The target is bacterial amidophosphoribosyltransferase.

Target sequence: MKVNPKAITGNWDKGFALDKHTLSSVYLGDDDNGHPQFDTTRTEIGEALFQLKYREGWGNIASLGSAMANGAKAAFAKIDLIVPMPASTVRARQPVTELAIEVARQLGRPVDLGLLQKGSTPQLKNLNTREEKDAVLAGVFSIHDAGMSAGPSDILLVDDLIHTGASLHAACAALRKSGKVGRIYVAAISWR

Starting minibinder: QYFFDLKASAERAVAIVRDIRRKNPGFKETADKLLNVMGMYYNDGEYDEIDQLLPEVKKILGQ

Predicted complex (target, then binder):
């Protein structure tokens, strides 16, 4: 699977995304029902993630997980624990959770699905900067570290798509409240 | 339904930019770029991102 990794920066120690999500999108006019039509081209990584999230492309977990795990091996010296970004909505299957499980399997490390939990996210309408979104997201995440080793454990925080990084910033701030958390690394599938 | 309202609102935002483009040839290049950004979110079902863009879109297009 073709990748073109980019470093992503924030209040974490190091991070990367595997490739850009969308290469281009062009307005084509409206269809016969008045809905706008766009010709959208995604990268190979972006298309695989889109299929996973919106088209039942669960077979893409293996290839996306492998690409992320290989990137993490190349970028990060030590990873003790894999942690998924929690989903905002309830679904029978959660793409980011399943990606984190596959990455953990390939790295030979445990995954902790309960360490980082998310409450209700306020609507972020009319907020366009990381700073504005950070203020709203303060306190959305909670940490449940009773099952962690005394530590510290170096964390790989797994996400699907990064734009402003506001949710990752808030999650990282929450994780740093635990004395059992060491370094925090971030891996996302794609960036927008 | 909340989700259906978001899609309709995003489609209205696209229509606003399309209409400005049609009525104002001097904004055509800028409006085309904004439509392309909106399409990126629309085709991923990220309709609330399009709503969040609309105030800046109107500002950029002199609205």
């Amino acid at each position: 699977m073709k990748v073109n990794p980019k470093a992503i920066t924030g209040n974490w120690d190091k991070g990367f995304a595997l490739d850009k999500h969308t290469l281009s999108s062009v307005y084509l006019g409206d269809d016969d029902n008045g809905h706008p039509q766009f010709d959208t081209t995604r990268t190979e990584i972006g298309e695989a993630l889109f299929q996973l999230k919106y088209r039942e492309g669960w077979g893409n977990i293996a290839s996306l997980g492998s690409a992320m795990a290989n990137g993490a091996k190349a970028a990060f010296a030590k990873i003790d624990l894999i942690v998924p970004m929690p989903a905002s909505t309830v679904r029978a299957r959660q793409p980011v959770t399943e990606l984190a499980i596959e990455v953990a399997r390939q790295l030979g490390r445990p995954v902790d699905l309960g360490l980082l939990q998310k409450g209700s996210t306020p609507q972020l309408k009319n907020l366009n900067t990381r700073e504005e979104k950070d203020a709203v997201l303060a306190g959305v995440f909670s940490i449940h570290d009773a099952g962690m080793s005394a530590g510290p454990s170096d964390i790989l925080l797994v996400d699907d798509l990064i734009h402003t990084g506001a949710s990752l910033h808030a999650a990282c701030a929450a994780l740093r409240k635990s004395g059992k958390v060491g370094r925090i690394y971030v891996a996302a599938i794609s960036w927008r | 339904q909340y989700f259906f309202d978001l899609k309709a609102s995003a489609e209205r935002a696209v229509a606003i930019v399309r209409d400005i483009r049609r009525k104002n040839p001097g904004f055509k290049e800028t409006a085309d770029k904004l439509l392309n950004v909106m399409g990126m979110y629309y085709n991923d079902g990220e309709y609330d991102e399009i709503d969040q863009l609309l105030p800046e879109v109107k500002k950029i297009l002199g609205q």

All structures and contacts here were computed, and every statement about binding is a prediction drawn from a modelled interface rather than a measurement.

The first candidate carried E11H and D44Q. Binder E11, in helix 1, had hydrogen-bonded to target H35 and packed against H35 and P36. Binder D44, in helix 2, had hydrogen-bonded to target H21 and formed salt bridges with target R42 and R192. The modelled interaction became much weaker, and no reliable binding mode emerged. Removing a negative charge from between two arginines was a plausible cause, though either mutation could have contributed.

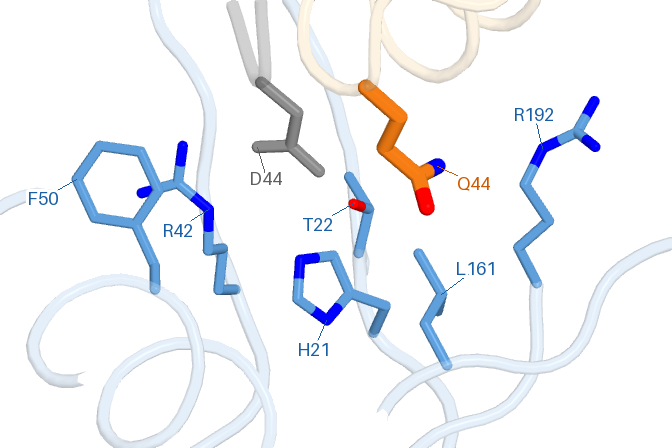
D44Q near target H21, R42 and R192, with the old side chain in gray, the new one in orange and target residues in blue. Dashes in these pictures mark polar contacts in a single prediction; the text goes by what most predictions agree on, which may be fewer bonds.

The next candidate combined E11R, Y42E and E49K. Besides E11 at target H35, this replaced binder Y42, which lay against target P36 and F38, and E49 in helix 3, which only grazed target H163. The result was a far weaker predicted interaction with no trustworthy pose. Glutamate probably made a poor substitute for an aromatic ring on that nonpolar patch, but two charge reversals clouded the comparison.

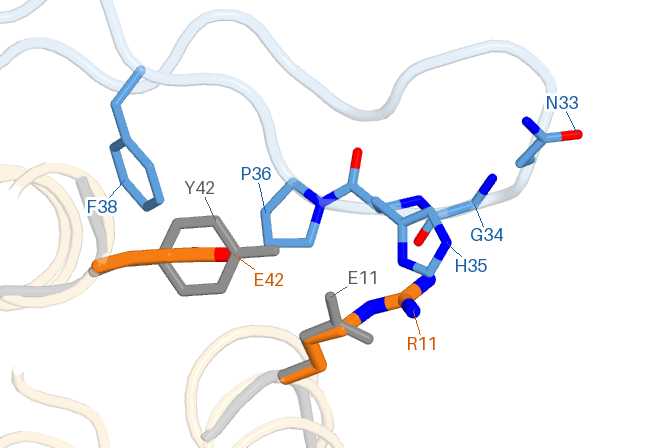
E11R and Y42E, overlaid on the earlier pose, near target H35, P36 and F38.

D5E, M38F and Y47F changed one position in each helix. Binder D5 and Y47 had no consistent target contact, and M38 just brushed the target's F38. The modelled interaction strengthened, and this candidate became the baseline. The new side chains made no more contact than the old. Elsewhere, binder V14 gained packing on target Y27 and the M40 backbone gained a hydrogen bond to target R192, while Q52 lost its packing on target K125. The helices may have settled differently, but the contacts did not single out a responsible mutation.

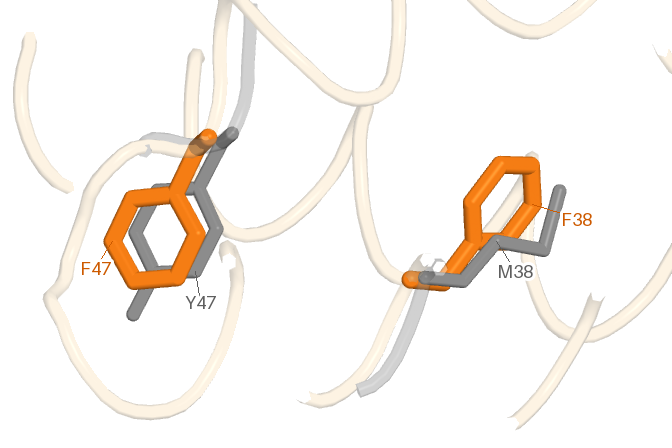
M38F and Y47F, with no target residue close enough to be drawn.

N36D, M40Y and N43P all fell in helix 2. Binder N36 had packed on target S25 and V26 and hydrogen-bonded to the Y27 backbone, and M40 had rested on target T22 and R192. Binder N43 had hydrogen-bonded to target T40 and the backbone of target F38. Predicted binding fell far below the baseline, leaving the pose uncertain. Proline was a likely culprit, since it disrupts helices and cannot reproduce asparagine's hydrogen bonds.

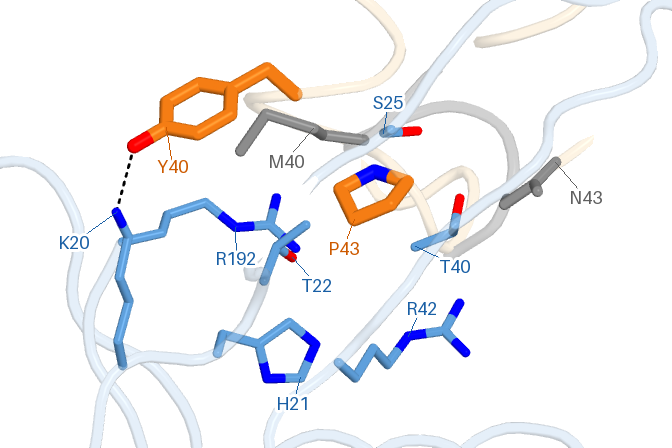
N43P and M40Y near target T22, S25, T40, R42 and R192.

Another candidate paired E11F with N43L, putting hydrophobic residues where the binder had hydrogen-bonded to target H35, F38 and T40. The modelled interaction weakened sharply. F11 still packed on target H35 and P36, L43 packed on target F38, and the backbone of binder G39 gained a hydrogen bond to target S25. The side-chain hydrogen bonds at both mutated positions were gone, however, and nonpolar contact apparently could not make up for them.

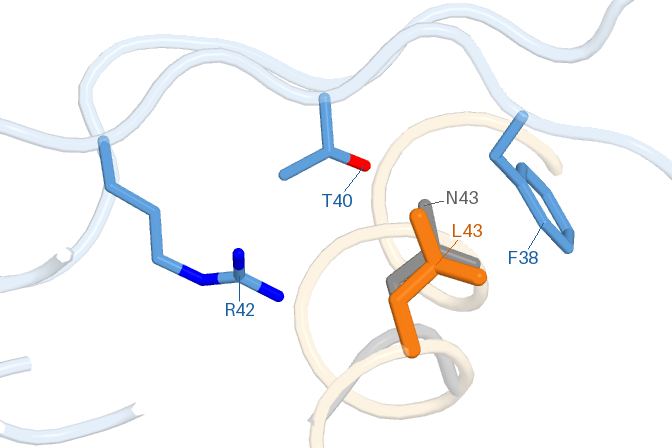
N43L beside target F38, T40 and R42.

N36A, Y41H and Y42K came next. Binder N36 had lain along target S25 to Y27, Y41 had hydrogen-bonded to target H163 and packed on R192, and Y42 had covered target P36 and F38. This candidate was predicted to interact much more weakly and had no dependable pose. Losing a polar side chain and two large rings from one helix probably stripped away too much contact surface.

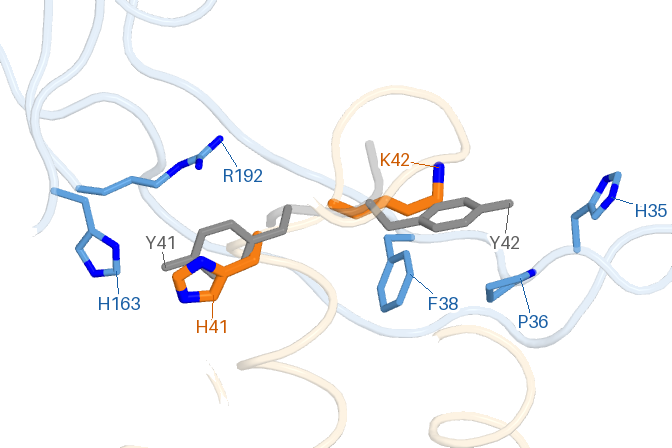
Y42K and Y41H near target P36, F38, H163 and R192.

N36D was then tried with I60T. Binder N36 had sat against the target strand at S25 to Y27, whereas I60, in helix 3, had no lasting target contact. The modelled interaction grew stronger, and both mutations joined the baseline. D36 kept the asparagine's contacts and added a backbone hydrogen bond to target S25, while T60 stayed clear of the target. Binder F38 now packed on target F38, D44 on target F50, and Q52 on target L124. The similarly shaped aspartate may have seated helix 2 better, though its effect was not separated from I60T. Its earlier poor showing therefore probably came from M40Y or N43P.

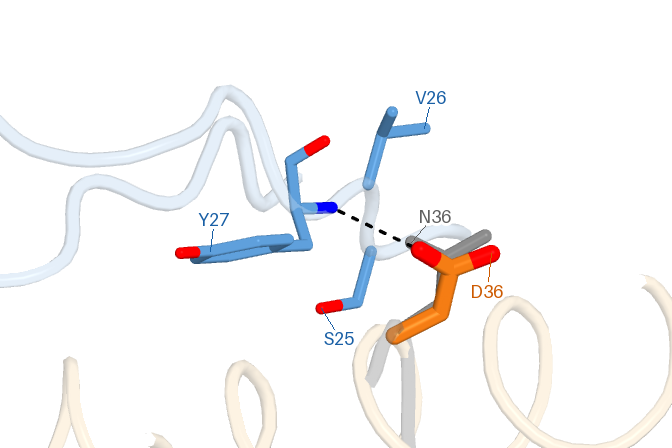
N36D beside target S25, V26 and Y27.

L35V and G39E altered a leucine that packed on target Y27 and a glycine that skimmed target S25, F38 and T40. A much weaker modelled interaction followed, without a credible pose. There may have been no room for glutamate where the helix passed so near the target, and the shorter, β-branched valine may also have fitted Y27 poorly.

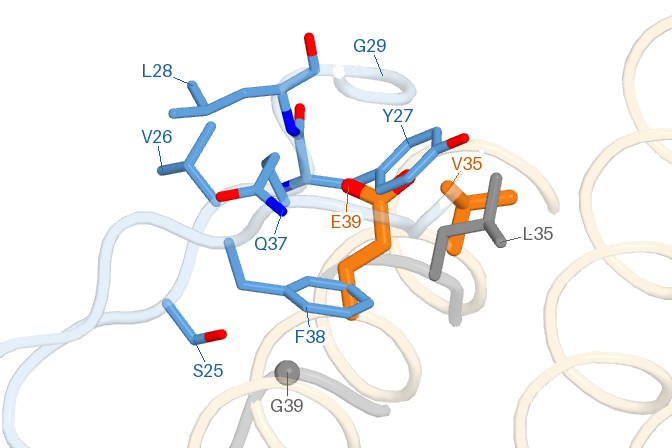
G39E and L35V, overlaid on the earlier pose, near target S25, Y27 and F38.

The following candidate had Y2Q and Y42R. Binder Y2 had made only marginal contact with target Q123, while Y42 had packed on target P36 and F38. The predicted interaction was far weaker, and the binder could not be placed with confidence. Given how little Y2 touched, the likelier cause was another charged residue taking the place of the ring at position 42.

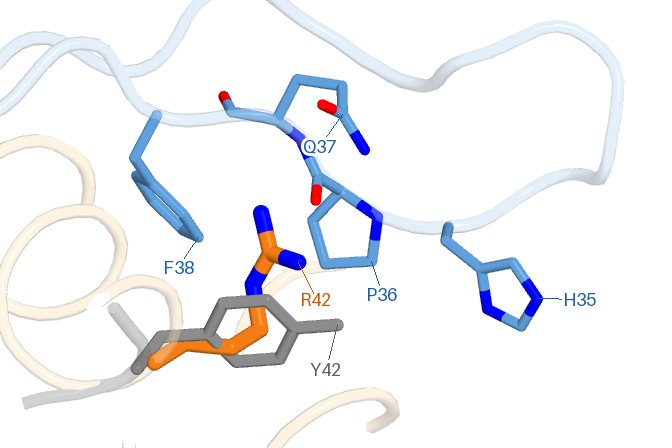
Y42R, overlaid on the earlier pose, near target H35, P36 and F38.

E11Q and L35Y changed the binder's partners for target H35 and Y27, respectively. In the model, the interaction weakened greatly. Q11 kept the packing on target H35 and P36 but not the hydrogen bond, and Y35 still lay on target Y27. Despite new contacts from binder V14 and G39, R18 lost a hydrogen bond to target Y27 and D36 lost hold of target S25. Histidine may have preferred a carboxylate partner, and the bulkier tyrosine may have displaced its neighbours.

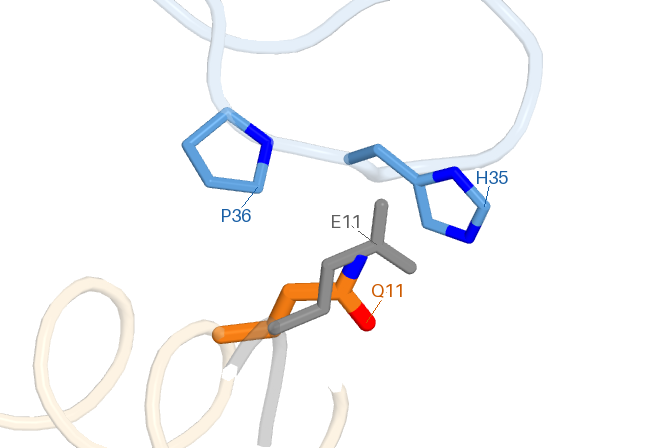
E11Q beside target H35 and P36.

Y42D was combined with E56A, replacing the ring on target P36 and F38 and a helix 3 glutamate that scarcely reached target N128. Modelled binding again dropped far below the baseline, with no well-defined pose. Candidates with either charge at binder position 42 had now fared badly, suggesting a need for a nonpolar face there, although each had carried other mutations.

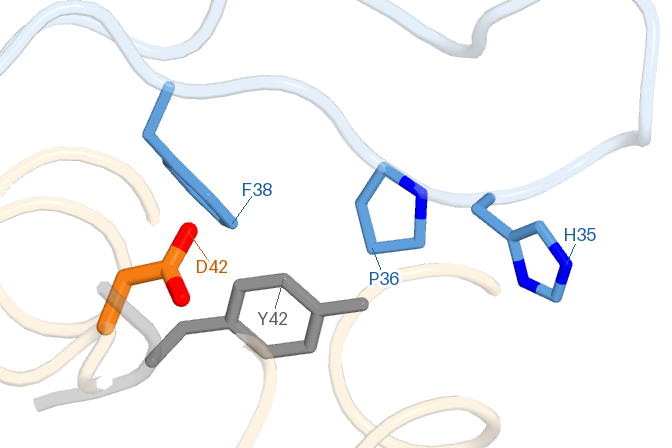
Y42D, overlaid on the earlier pose, near target H35, P36 and F38.

The candidate with D44L and E49P exchanged two acidic residues. Binder D44 had engaged target H21, R42, R192 and F50, while E49 had been at the fringe of target H163. The computed interaction became much weaker and the pose unreliable. Leucine could form neither the salt bridges nor the side-chain hydrogen bond, and proline may also have disturbed helix 3.

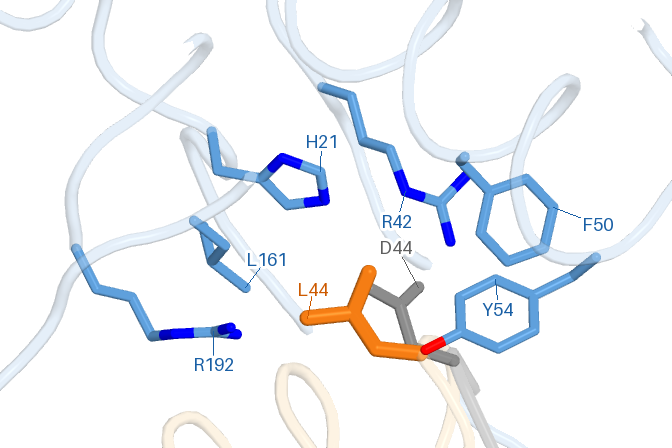
D44L among target H21, R42, F50 and R192.

R18H and D44E involved both of the binder's salt-bridging sites. R18, in helix 1, had paired with target D30 and both packed on and hydrogen-bonded to target Y27, and D44 had bridged target R42 and R192. The pair weakened the modelled interaction considerably. H18 retained only the packing on Y27. E44 kept target H21 and R42 and added a backbone hydrogen bond to target Y54, but lost R192 and F50. Binder D36 and F38 also lost contacts. Histidine probably lacked the reach and charge for D30, while glutamate's extra length seemed ill suited to holding both arginines.

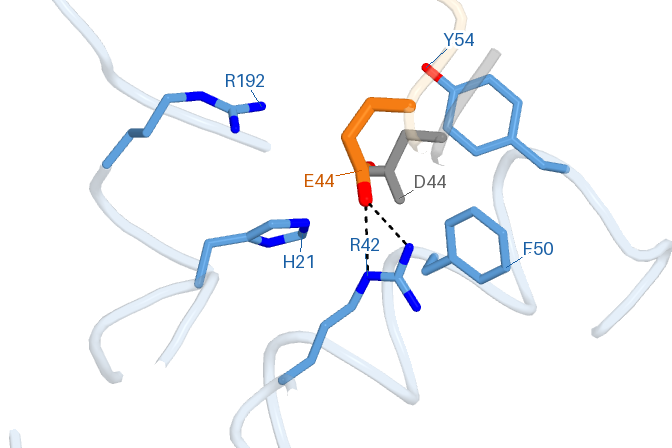
D44E among target H21, R42, Y54 and R192.

F38A and E49L replaced the binder phenylalanine that packed on target F38 and the glutamate bordering target H163. The predicted interaction came out much weaker, and no convincing pose was found. Cutting the ring down to a methyl group may have left a gap at the interface or within the binder, though E49L could not be cleared.

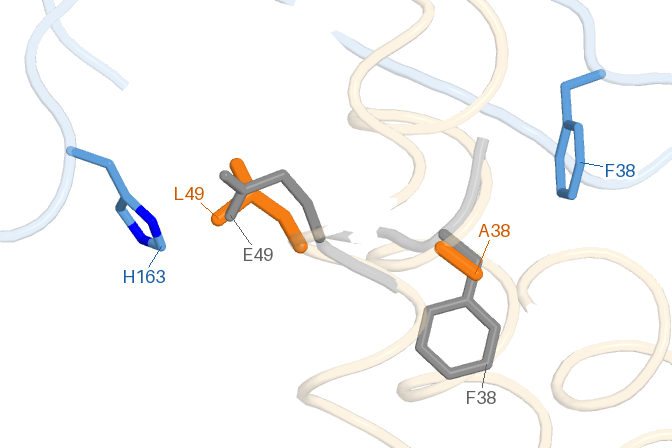
F38A and E49L near target F38 and H163.

Next were E11L and E46A. Binder E11 had hydrogen-bonded to target H35, and E46, in the loop after helix 2, had formed a salt bridge with target R192. There was a large loss in modelled interaction strength. L11 packed on H35 and P36 without a hydrogen bond, and A46 hardly reached R192. Binder R18 and M40 gained some packing, while V14, F38 and Q52 lost some. Removing two carboxylates from their polar partners was the likely cause.

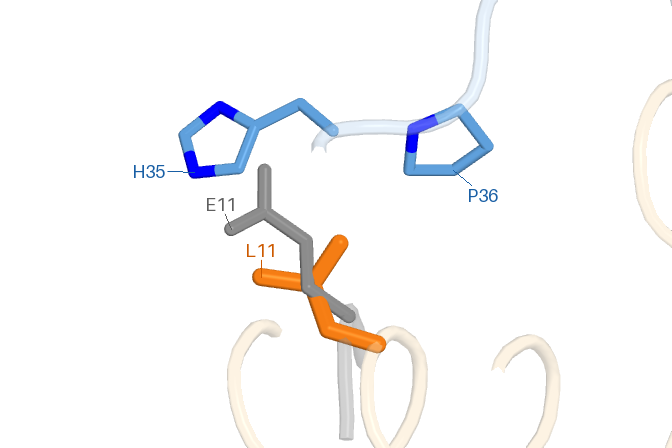
E11L beside target H35 and P36.

M40E was paired with G45F. Binder M40 had packed on target T22 and R192, with backbone hydrogen bonds to target S25 and R192, while G45, in the loop, had made no regular contact. The modelled interaction got stronger, making this the new baseline. F45 packed on target F50 and Y54, and the D44 backbone gained a hydrogen bond to Y54, although Q52 lost contact with target K125. E40 kept T22 and both backbone bonds, but no longer packed on R192 and formed no salt bridge. The new aromatic contact seemed the likelier source of the gain, though neither mutation was tested alone.

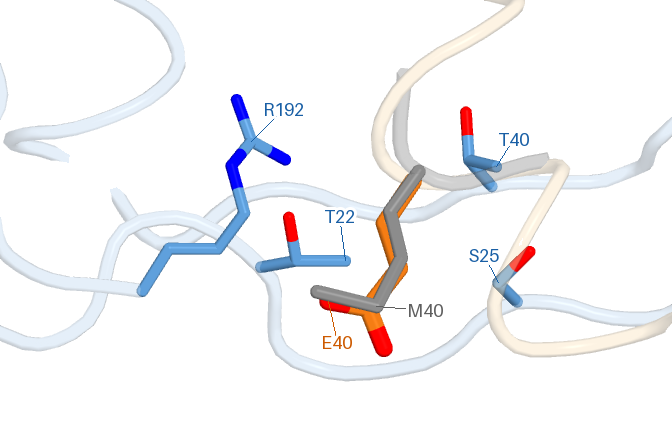
M40E near target T22, S25, T40 and R192.

V14I and L35I changed two hydrophobic binder residues that met at target Y27, with V14 also touching target P36. The modelled interaction was far weaker, with no pose that could be trusted. With no new contacts to inspect, the cause stayed unclear, but the outcome suggested that side-chain shape mattered at this patch, as well as hydrophobicity.

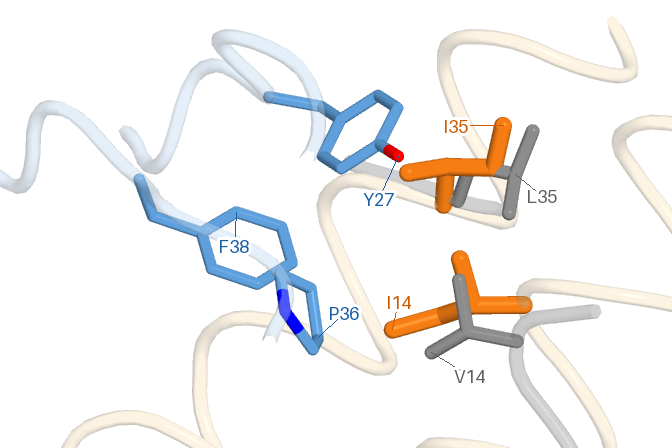
V14I and L35I near target Y27, P36 and F38.

The best design was the baseline carrying D5E, M38F, Y47F, N36D, I60T, M40E and G45F. It had a confidently modelled interface and a far stronger predicted interaction than the starting minibinder.

Final sequence: QYFFELKASAERAVAIVRDIRRKNPGFKETADKLLDVFGEYYNDFEFDEIDQLLPEVKKTLGQ

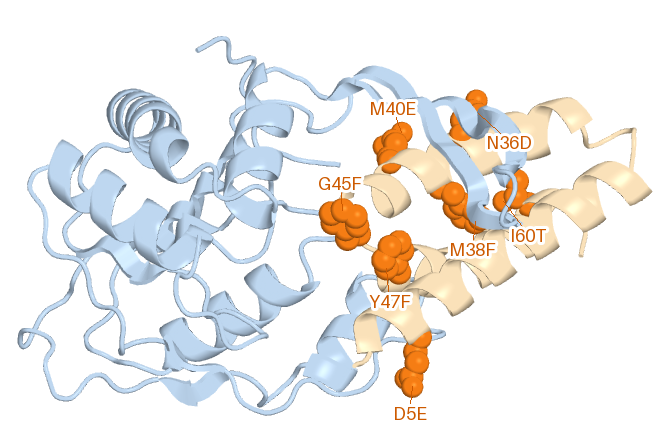
The final complex, with the target in pale blue, the binder in pale orange and side chains that differ from the start as orange spheres.

For this target, the predictions favored an acidic cluster on the binder, with D44 between target H21, R42 and R192 and E46 also on R192. They favored binder E11 for target H35, R18 for target D30 and Y27, D36 along target S25 to Y27, and N43 for target T40 and the F38 backbone. Nonpolar contact came from binder V14 and L35 at target Y27, and from aromatic rings: F38 and Y42 on the target's F38 and P36 patch, Y41 on target R192, and F45 on target F50 and Y54.

The predictions disfavored replacing binder E11 or D44, even conservatively, along with a charge at position 42, a nonpolar residue at 43, glutamate in place of G39, alanine at 38 and reshaping position 35. Because every candidate carried several mutations, these preferences remained inferences from combinations.